The target is phosphoserine phosphatase from Halobacteria.

Target sequence: MTLVAFDFDGTLAESEMLDRIAARAGVGDEVAAITERAMRGELSYADSLRERAQLVAGLPESAAAAVYDGVRLRDGAGDLVAKLRDGGVRVVVLTGGFKPGVAAAFDAAGVAADGVVGNRLVAADGELTGAVEGPLVEGTKDDALRDACEAAGTTPAAAVAVGDGANDVPMLDAAGTAIGVDPKPGVDAHCDHTVSSMDALGRVLDDHGIA

Starting minibinder: MDYYYYYLGNMTPEEYQEYMLEYFKHKAKRRGSSRSLEELEEQAKAAAAKYARRLRRLRRRRR

Co-folded model of the target and the binder:
Amino acid sequence: MTLVAFDFDGTLAESEMLDRIAARAGVGDEVAAITERAMRGELSYADSLRERAQLVAGLPESAAAAVYDGVRLRDGAGDLVAKLRDGGVRVVVLTGGFKPGVAAAFDAAGVAADGVVGNRLVAADGELTGAVEGPLVEGTKDDALRDACEAAGTTPAAAVAVGDGANDVPMLDAAGTAIGVDPKPGVDAHCDHTVSSMDALGRVLDDHGIA
Amino acid sequence: MDYYYYYLGNMTPEEYQEYMLEYFKHKAKRRGSSRSLEELEEQAKAAAAKYARRLRRLRRRRR
Repeated sequence: MTLVAFDFDGTLAESEMLDRIAARAGVGDEVAAITERAMRGELSYADSLRERAQLVAGLPESAAAAVYDGVRLRDGAGDLVAKLRDGGVRVVVLTGGFKPGVAAAFDAAGVAADGVVGNRLVAADGELTGAVEGPLVEGTKDDALRDACEAAGTTPAAAVAVGDGANDVPMLDAAGTAIGVDPKPGVDAHCDHTVSSMDALGRVLDDHGIA
Repeated sequence: MDYYYYYLGNMTPEEYQEYMLEYFKHKAKRRGSSRSLEELEEQAKAAAAKYARRLRRLRRRRR
């Protein structure tokens, strides 16, 4: 069983959901400042995500839902996922981003992944609380990849990981084949291949005999 | 011990091996794993070898 694990934000989708939510909440600059601290090594990924989520506390749930409903897959991503699954490849999404936005993007494209591991922004009384919950707040994508491979009866050494960001490095390192999609600085050192489109990604996967 | 953005791509393979050993030790402790130090060292060495290969390939493409 061949398994391909995809990051979502910046990989299957062009935008970052939390950045769009922060813009709706009027805290884009504050969120950017937290990201800069994390890039300087002053915050772990989990602490960065929690601090950014706190900044959107109080945003109406309907405003967050509107952001999720606007999430779309990258050009060619839906066709690629469909092609992989038609070829018997197990496709999973491993994301620090939010499951409602992932679901909306796949629904709009008319395709499905075999599994989605992701987080959620917590809402109560019609508003975001500022809390974030899920398996990839404290959890890391190497462990999520390993769990997905075990469930599929395969191993990370036989799997492909596809991503763009620093939080993808654990799964890029663990996978037998690592592919970066417009990877951020420093992430390309953890990739076997880098591409800038879903068409190019498809060709790399074809070259590896995948789907 | 989580990944921090500013160290990505700037480490030597030897520095990366040391970093990954601490990473794997931390994860084993959090999970209550009985994995031996020798197993964790082998895991870190494998990660560093993979990193070294990828880093050499990346540098050739820049030339």

Every structure and binding outcome here comes from prediction, and none has been measured.

What does D2Y+M20Y+Y23L do to the binder's predicted affinity? In the starting binder, Asp2 in the opening loop rests against target Ser44. On helix 1, Met20 grazes target Asp173, and Tyr23 hydrogen-bonds to target Thr140 and Asp142.

Result: Predicted affinity falls sharply, so the starting design remains the current lead. The variant cannot be placed reliably on the target. Leucine lacks tyrosine's hydrogen-bonding hydroxyl, a plausible cause, though either new tyrosine could also contribute.

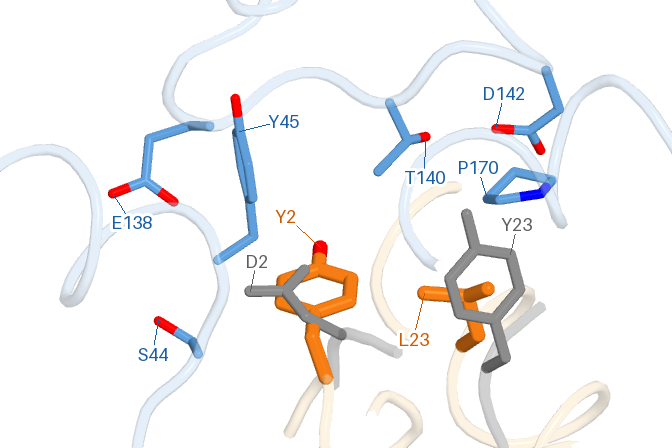
D2Y and Y23L, with old side chains in gray, new ones in orange, and target residues including Ser44, Thr140 and Asp142 in blue. Dashes in these pictures mark polar contacts in a single prediction; the description keeps to bonds found in a majority of the models.

Is Y5F+R35P+Y51Q expected to improve, impair or maintain binding? The binder's loop residue Tyr5 touches target Ala166, Arg35 between the helices has no stable partner, and Tyr51 on helix 2 lies against target His190.

Result: It is predicted to impair binding, and the edits are dropped. Phe5 adds contacts with target Ala38 and Met39, but Gln51 only brushes target Ala189 and His190, and binder Leu58 loses touch with that alanine. Removing the aromatic ring beside the histidine may outweigh the loop's gains.

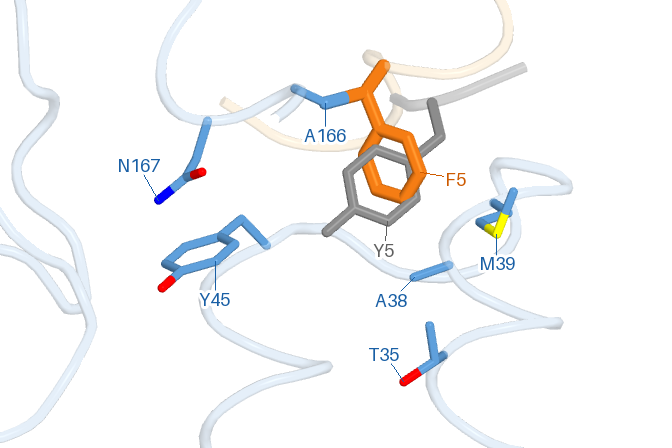
Y5F with target Ala38, Met39 and Ala166.

Is R57L+L58A deleterious to binding? Both positions sit late in the binder's helix 2, where Arg57 skims target Asp192 and Leu58 leans on target Asp188 and Ala189.

Result: No, it is predicted to be advantageous, and this variant becomes the current lead. Both new residues keep their predecessors' contacts. Nearby, binder Arg54 gains a hydrogen bond to the target backbone at Ala175, and binder Arg61 gains them at target Asp188 and Cys191, although the opening loop loses some packing. The smaller alanine may let the helix settle closer, but neither edit is tested alone.

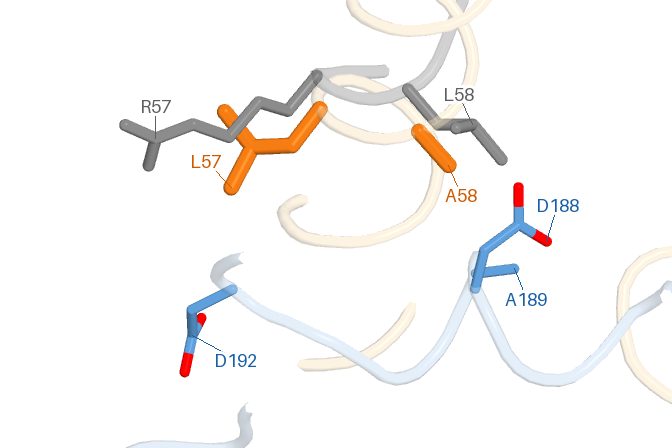
R57L and L58A with target Asp188, Ala189 and Asp192.

Does binding get worse or better with Y4F+R31K+L57E? In the current lead, loop residue Tyr4 has no lasting contact, Arg31 on helix 1 forms a salt bridge with target Asp143 close to target Arg146, and Leu57 grazes target Asp192.

Result: Much worse, the prediction says, so the current lead stands. Phe4 finds target Val169 and Lys31 keeps the salt bridge, but Glu57 makes no stable contact and binder Arg61 loses its packing against target Thr194. Glutamate may be repelled by this acidic part of the target.

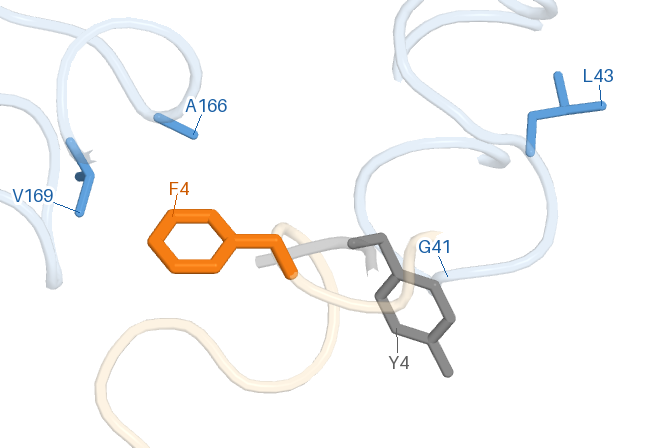
Y4F with target Gly41, Leu43, Ala166 and Val169.

After L8W+Y23A+K50L, does the binder attach better than before? Its loop residue Leu8 nestles against target Ala166, Val169 and His190. Tyr23 bonds to target Thr140 and Asp142, while Lys50 on helix 2 hydrogen-bonds to the target backbone at Asp173 and Ala175.

Result: No, it is expected to attach far less well, and nothing carries forward. No dependable binding arrangement emerges. The alanine and leucine side chains cannot replace the lost hydrogen bonds, and tryptophan may be too bulky for its spot.

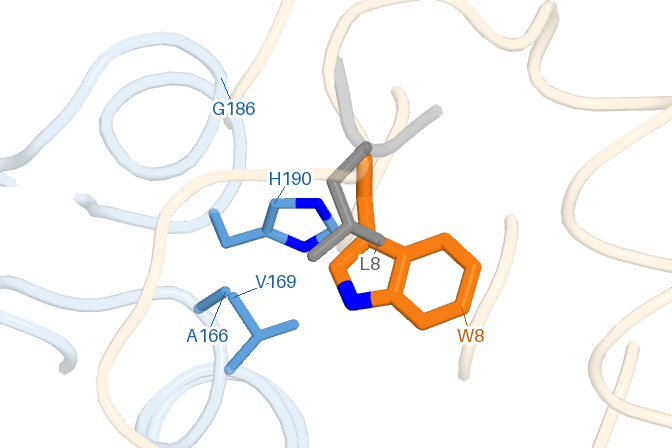
L8W, overlaid on the current lead's pose, with target Ala166, Val169, Gly186 and His190.

What does K27I+A58R do to modelled affinity? Lys27 on the binder's helix 1 hydrogen-bonds to target Thr140 and pairs with target Asp143, while Ala58 sits against target Asp188 and Ala189.

Result: Modelled affinity drops steeply, leaving the current lead in place. The binder's position becomes uncertain. Isoleucine removes a positive charge from an acidic patch and arginine may crowd the space alanine occupies, so either could be responsible.

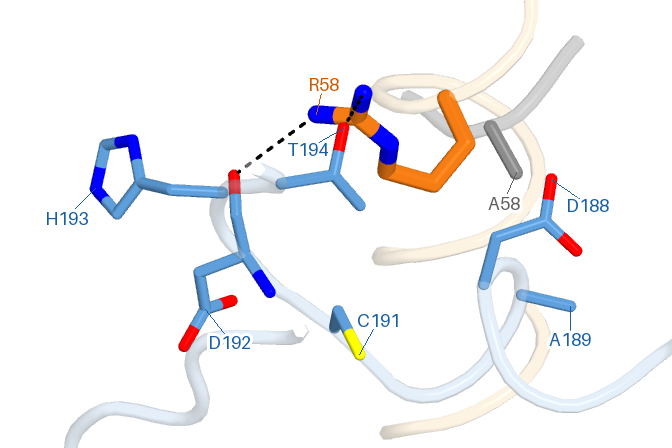
A58R with target Asp188, Ala189, Cys191 and Asp192.

Should we expect R31K+R35P+R63Q to improve, impair or maintain binding? Binder Arg31 pairs with target Asp143, whereas Arg35 in the connecting loop and Arg63 at the tail have no regular target partners.

Result: It is expected to impair binding, and the variant is set aside. Lys31 preserves the salt bridge, yet the binder shifts on the target. The contacts do not explain the loss, though proline might restrict the loop that positions the helices.

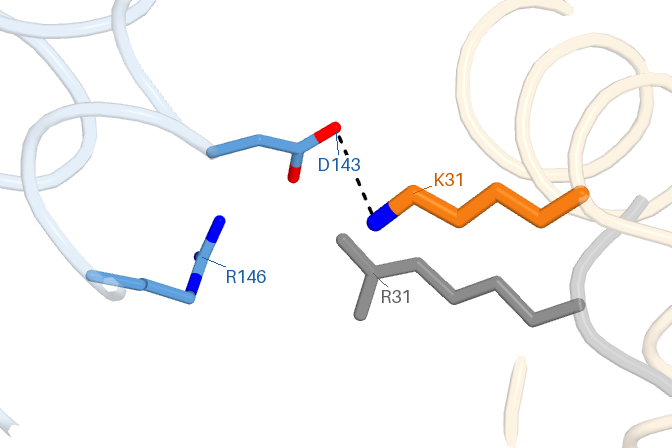
R31K with target Asp143 and Arg146.

Is K50Y+A58I harmful to binding? On the binder's helix 2, Lys50 donates hydrogen bonds to the backbone of target Asp173 and Ala175, and Ala58 touches target Asp188 and Ala189.

Result: Yes, it is predicted to be very harmful, and both edits are discarded. No convincing complex is found. Tyrosine probably cannot mimic a flexible lysine reaching several backbone carbonyls, and branched isoleucine may fit poorly where the helix meets the target.

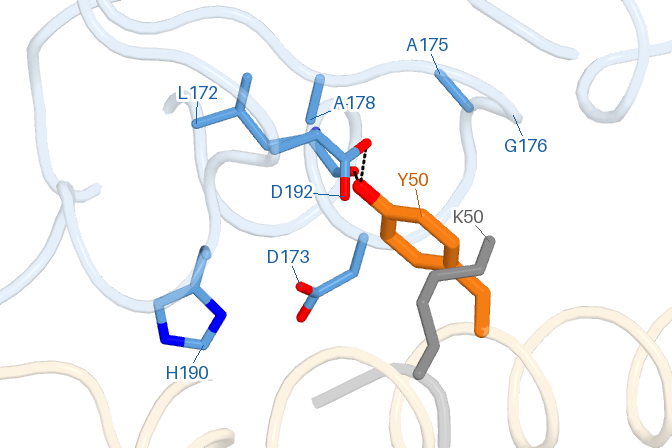
K50Y with target Leu172, Asp173 and Ala175.

Is binding better or worse with Y4H+R31K+L55W? The binder's Tyr4 has no consistent contact, Arg31 pairs with target Asp143, and Leu55 on helix 2 just reaches target Ala189.

Result: Far worse, as modelled, so the current lead is kept. The variant has no trustworthy placement from which to read contacts. A large tryptophan at the interface's edge could obstruct helix 2, but its effect cannot be separated from those of the other edits.

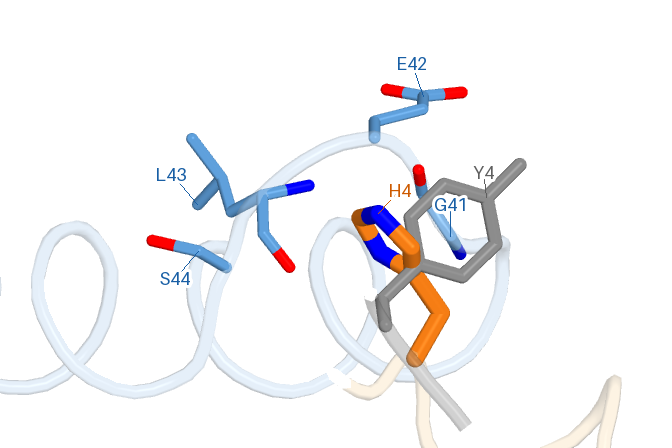
Y4H with target Gly41, Glu42, Leu43 and Ser44.

Does Y23Q+R30K+Y51M make the binder attach better? Its Tyr23 hydrogen-bonds to target Thr140 and Asp142, Arg30 on helix 1 has no persistent partner, and Tyr51 rests on target His190.

Result: No, predicted attachment is much weaker, and the edits are left behind. The modelled binder finds no clear seat. Glutamine can form hydrogen bonds but lacks tyrosine's reach and rigidity, while methionine offers the histidine no flat ring. Both losses may matter.

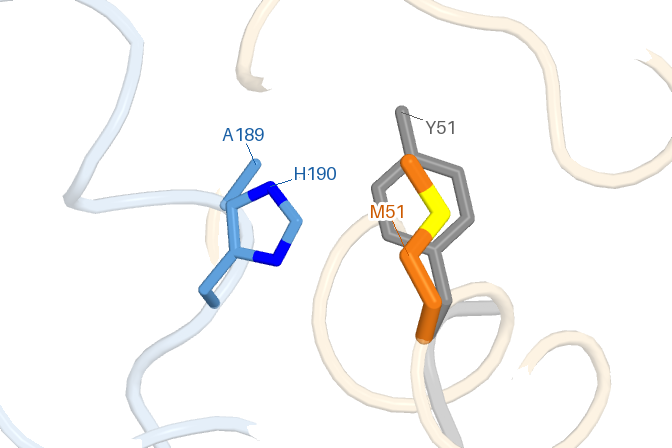
Y51M with target Ala189 and His190.

How does Y16R+R54Y+L55Y affect computed affinity? Tyr16 on the binder's helix 1 hydrogen-bonds to target Asp173 and touches target His190. On helix 2, Arg54 bonds to the backbone of target Leu172, Ala175 and His190 and forms a salt bridge with target Asp192, while Leu55 brushes target Ala189.

Result: Computed affinity is greatly lowered, and the current lead holds. How this variant would dock is unresolved. Losing Arg54 is a reasonable suspect, since tyrosine has neither its charge nor its multiple hydrogen-bond donors, but the other edits may share the blame.

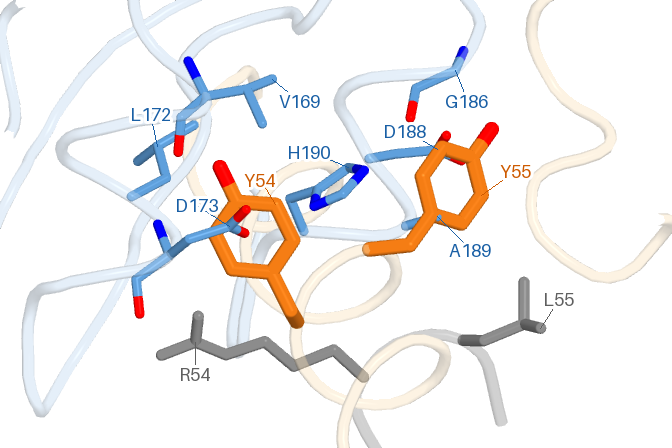
R54Y and L55Y, superimposed on the current lead's pose, with target Leu172, Asp173, Ala189 and His190.

Is Y7N+R31K+S34N expected to improve, impair or maintain binding? The binder's loop residues Tyr7 and Ser34 make no sustained target contact. Arg31 pairs with target Asp143 while sitting near the like charge of target Arg146.

Result: It is predicted to improve binding, and the variant takes over as the current lead. Neither asparagine engages the target steadily, and Lys31 has the same neighbors as the arginine, so the contacts leave the gain unexplained. R31K also appears in losing variants and cannot simply take the credit.

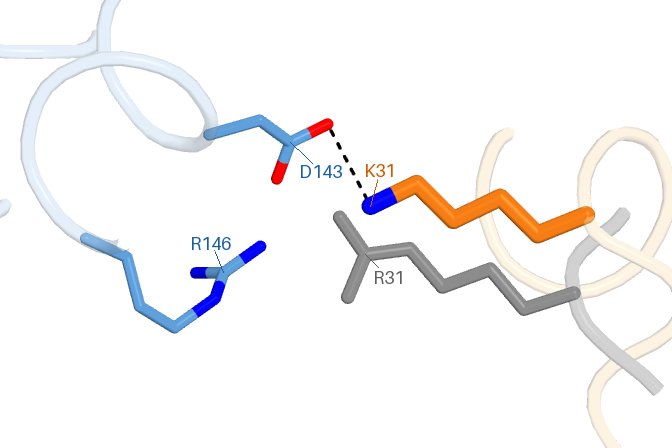
R31K beside target Asp143 and Arg146.

Is M1L+R30Y+A47V detrimental to binding? Met1 at the binder's tip and Ala47 on helix 2 have no stable contacts, and Arg30 now lightly touches target Glu138.

Result: No, it is predicted to help, and all three edits join the current lead. Leu1 skims target Ser44 and Tyr45, and Tyr30 only grazes target Glu138. Val47 now presses against target Asp173, as does binder Tyr16, while binder Lys50 gains a hydrogen bond to the backbone of target Ala174. Valine may fill a small gap, though no variant isolates it.

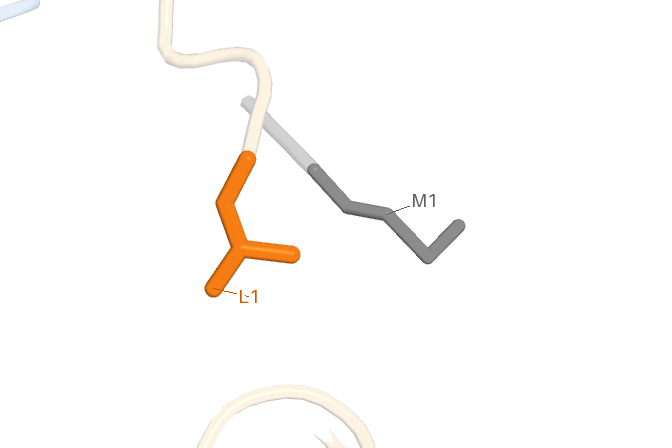
M1L, with no target residue near enough to be drawn.

Does Y23V+K27A+R54V leave binding worse or better? Binder Tyr23 and Lys27 together engage target Thr140, Asp142 and Asp143. Binder Arg54 bonds to the backbone of target Leu172 and Ala175 and pairs with target Asp192.

Result: It is expected to be much worse, and the current lead is unchanged. The prediction cannot settle on a bound position. Small nonpolar side chains remove hydrogen bonds and charge pairs from both helices at once, which probably leaves too little to orient the binder.

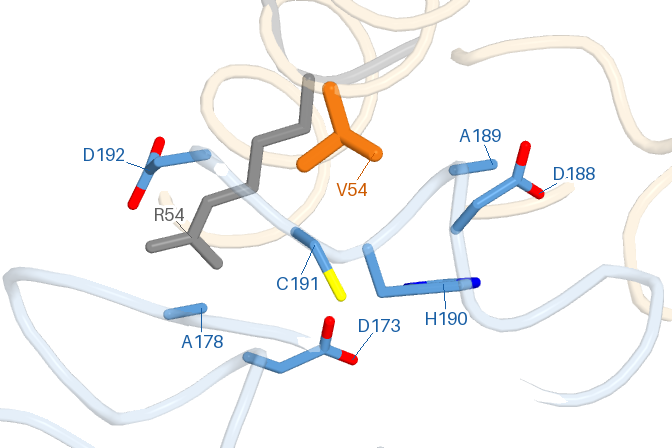
R54V, laid over the current lead's pose, with target Asp173, His190, Cys191 and Asp192.

With D2K+Y5F, does the binder attach better than before? In its opening loop, Asp2 lies against target Ser44, and Tyr5 makes only glancing contact with target Met39.

Result: No, it is predicted to attach about as before, so the edits are not kept. Lys2 touches target Glu42, Phe5 meets target Tyr45, Ala166 and Asn167, and binder Tyr4 picks up target Pro170. This loop seems able to exchange partners with little net effect.

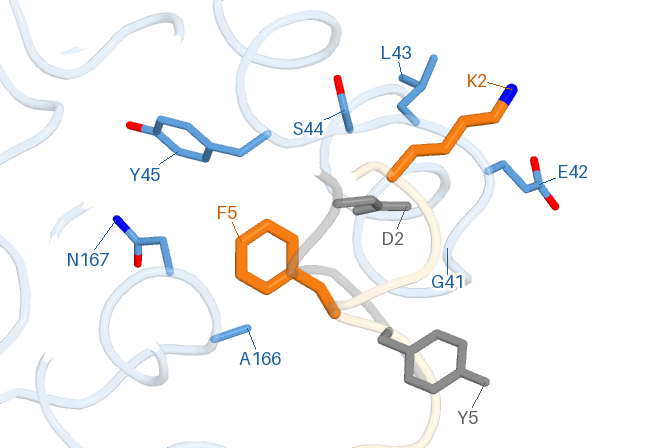
D2K and Y5F with target Glu42, Ser44, Tyr45, Ala166 and Asn167.

The best design overall carries M1L+Y7N+R30Y+R31K+S34N+A47V+R57L+L58A. It is predicted to bind far better than the starting design, and its interface is modelled with confidence.

Final sequence: LDYYYYNLGNMTPEEYQEYMLEYFKHKAKYKGSNRSLEELEEQAKAVAAKYARRLRLARRRRR

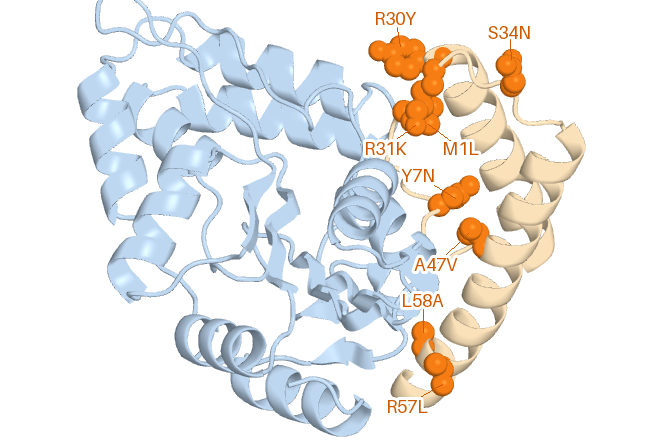
The whole final complex, with the target in pale blue, the binder in pale orange, and side chains that differ from the start as orange spheres.

For this target, the predictions favor a binder that brings positive charges and hydrogen-bond donors to acidic side chains and exposed backbone. On helix 1, that means Tyr23 and Lys27 facing target Thr140, Asp142 and Asp143, supported by lysine or arginine at position 31. On helix 2, it means Lys50, Arg54 and Arg61 reaching the target backbone around Leu172 to Ala175 and Asp188 to Asp192, with binder Arg62 pairing with target Asp188.

Around these polar contacts, the predictions favor aromatic rings at binder positions 16 and 51 against target His190, Leu8 against target Ala166 and Val169, and modest nonpolar residues on helix 2: Val47, Leu57 and Ala58. Extra contacts from the opening loop do not necessarily help.

Above all, they argue against replacing binder Tyr23, Lys27, Lys50 or Arg54, since every variant that does so loses its defined placement. Proline at binder position 35, an acid at 57, and bulkier residues at 55 or 58 also look best avoided. Because these edits always come with others, each warning reflects a pattern and not an isolated effect.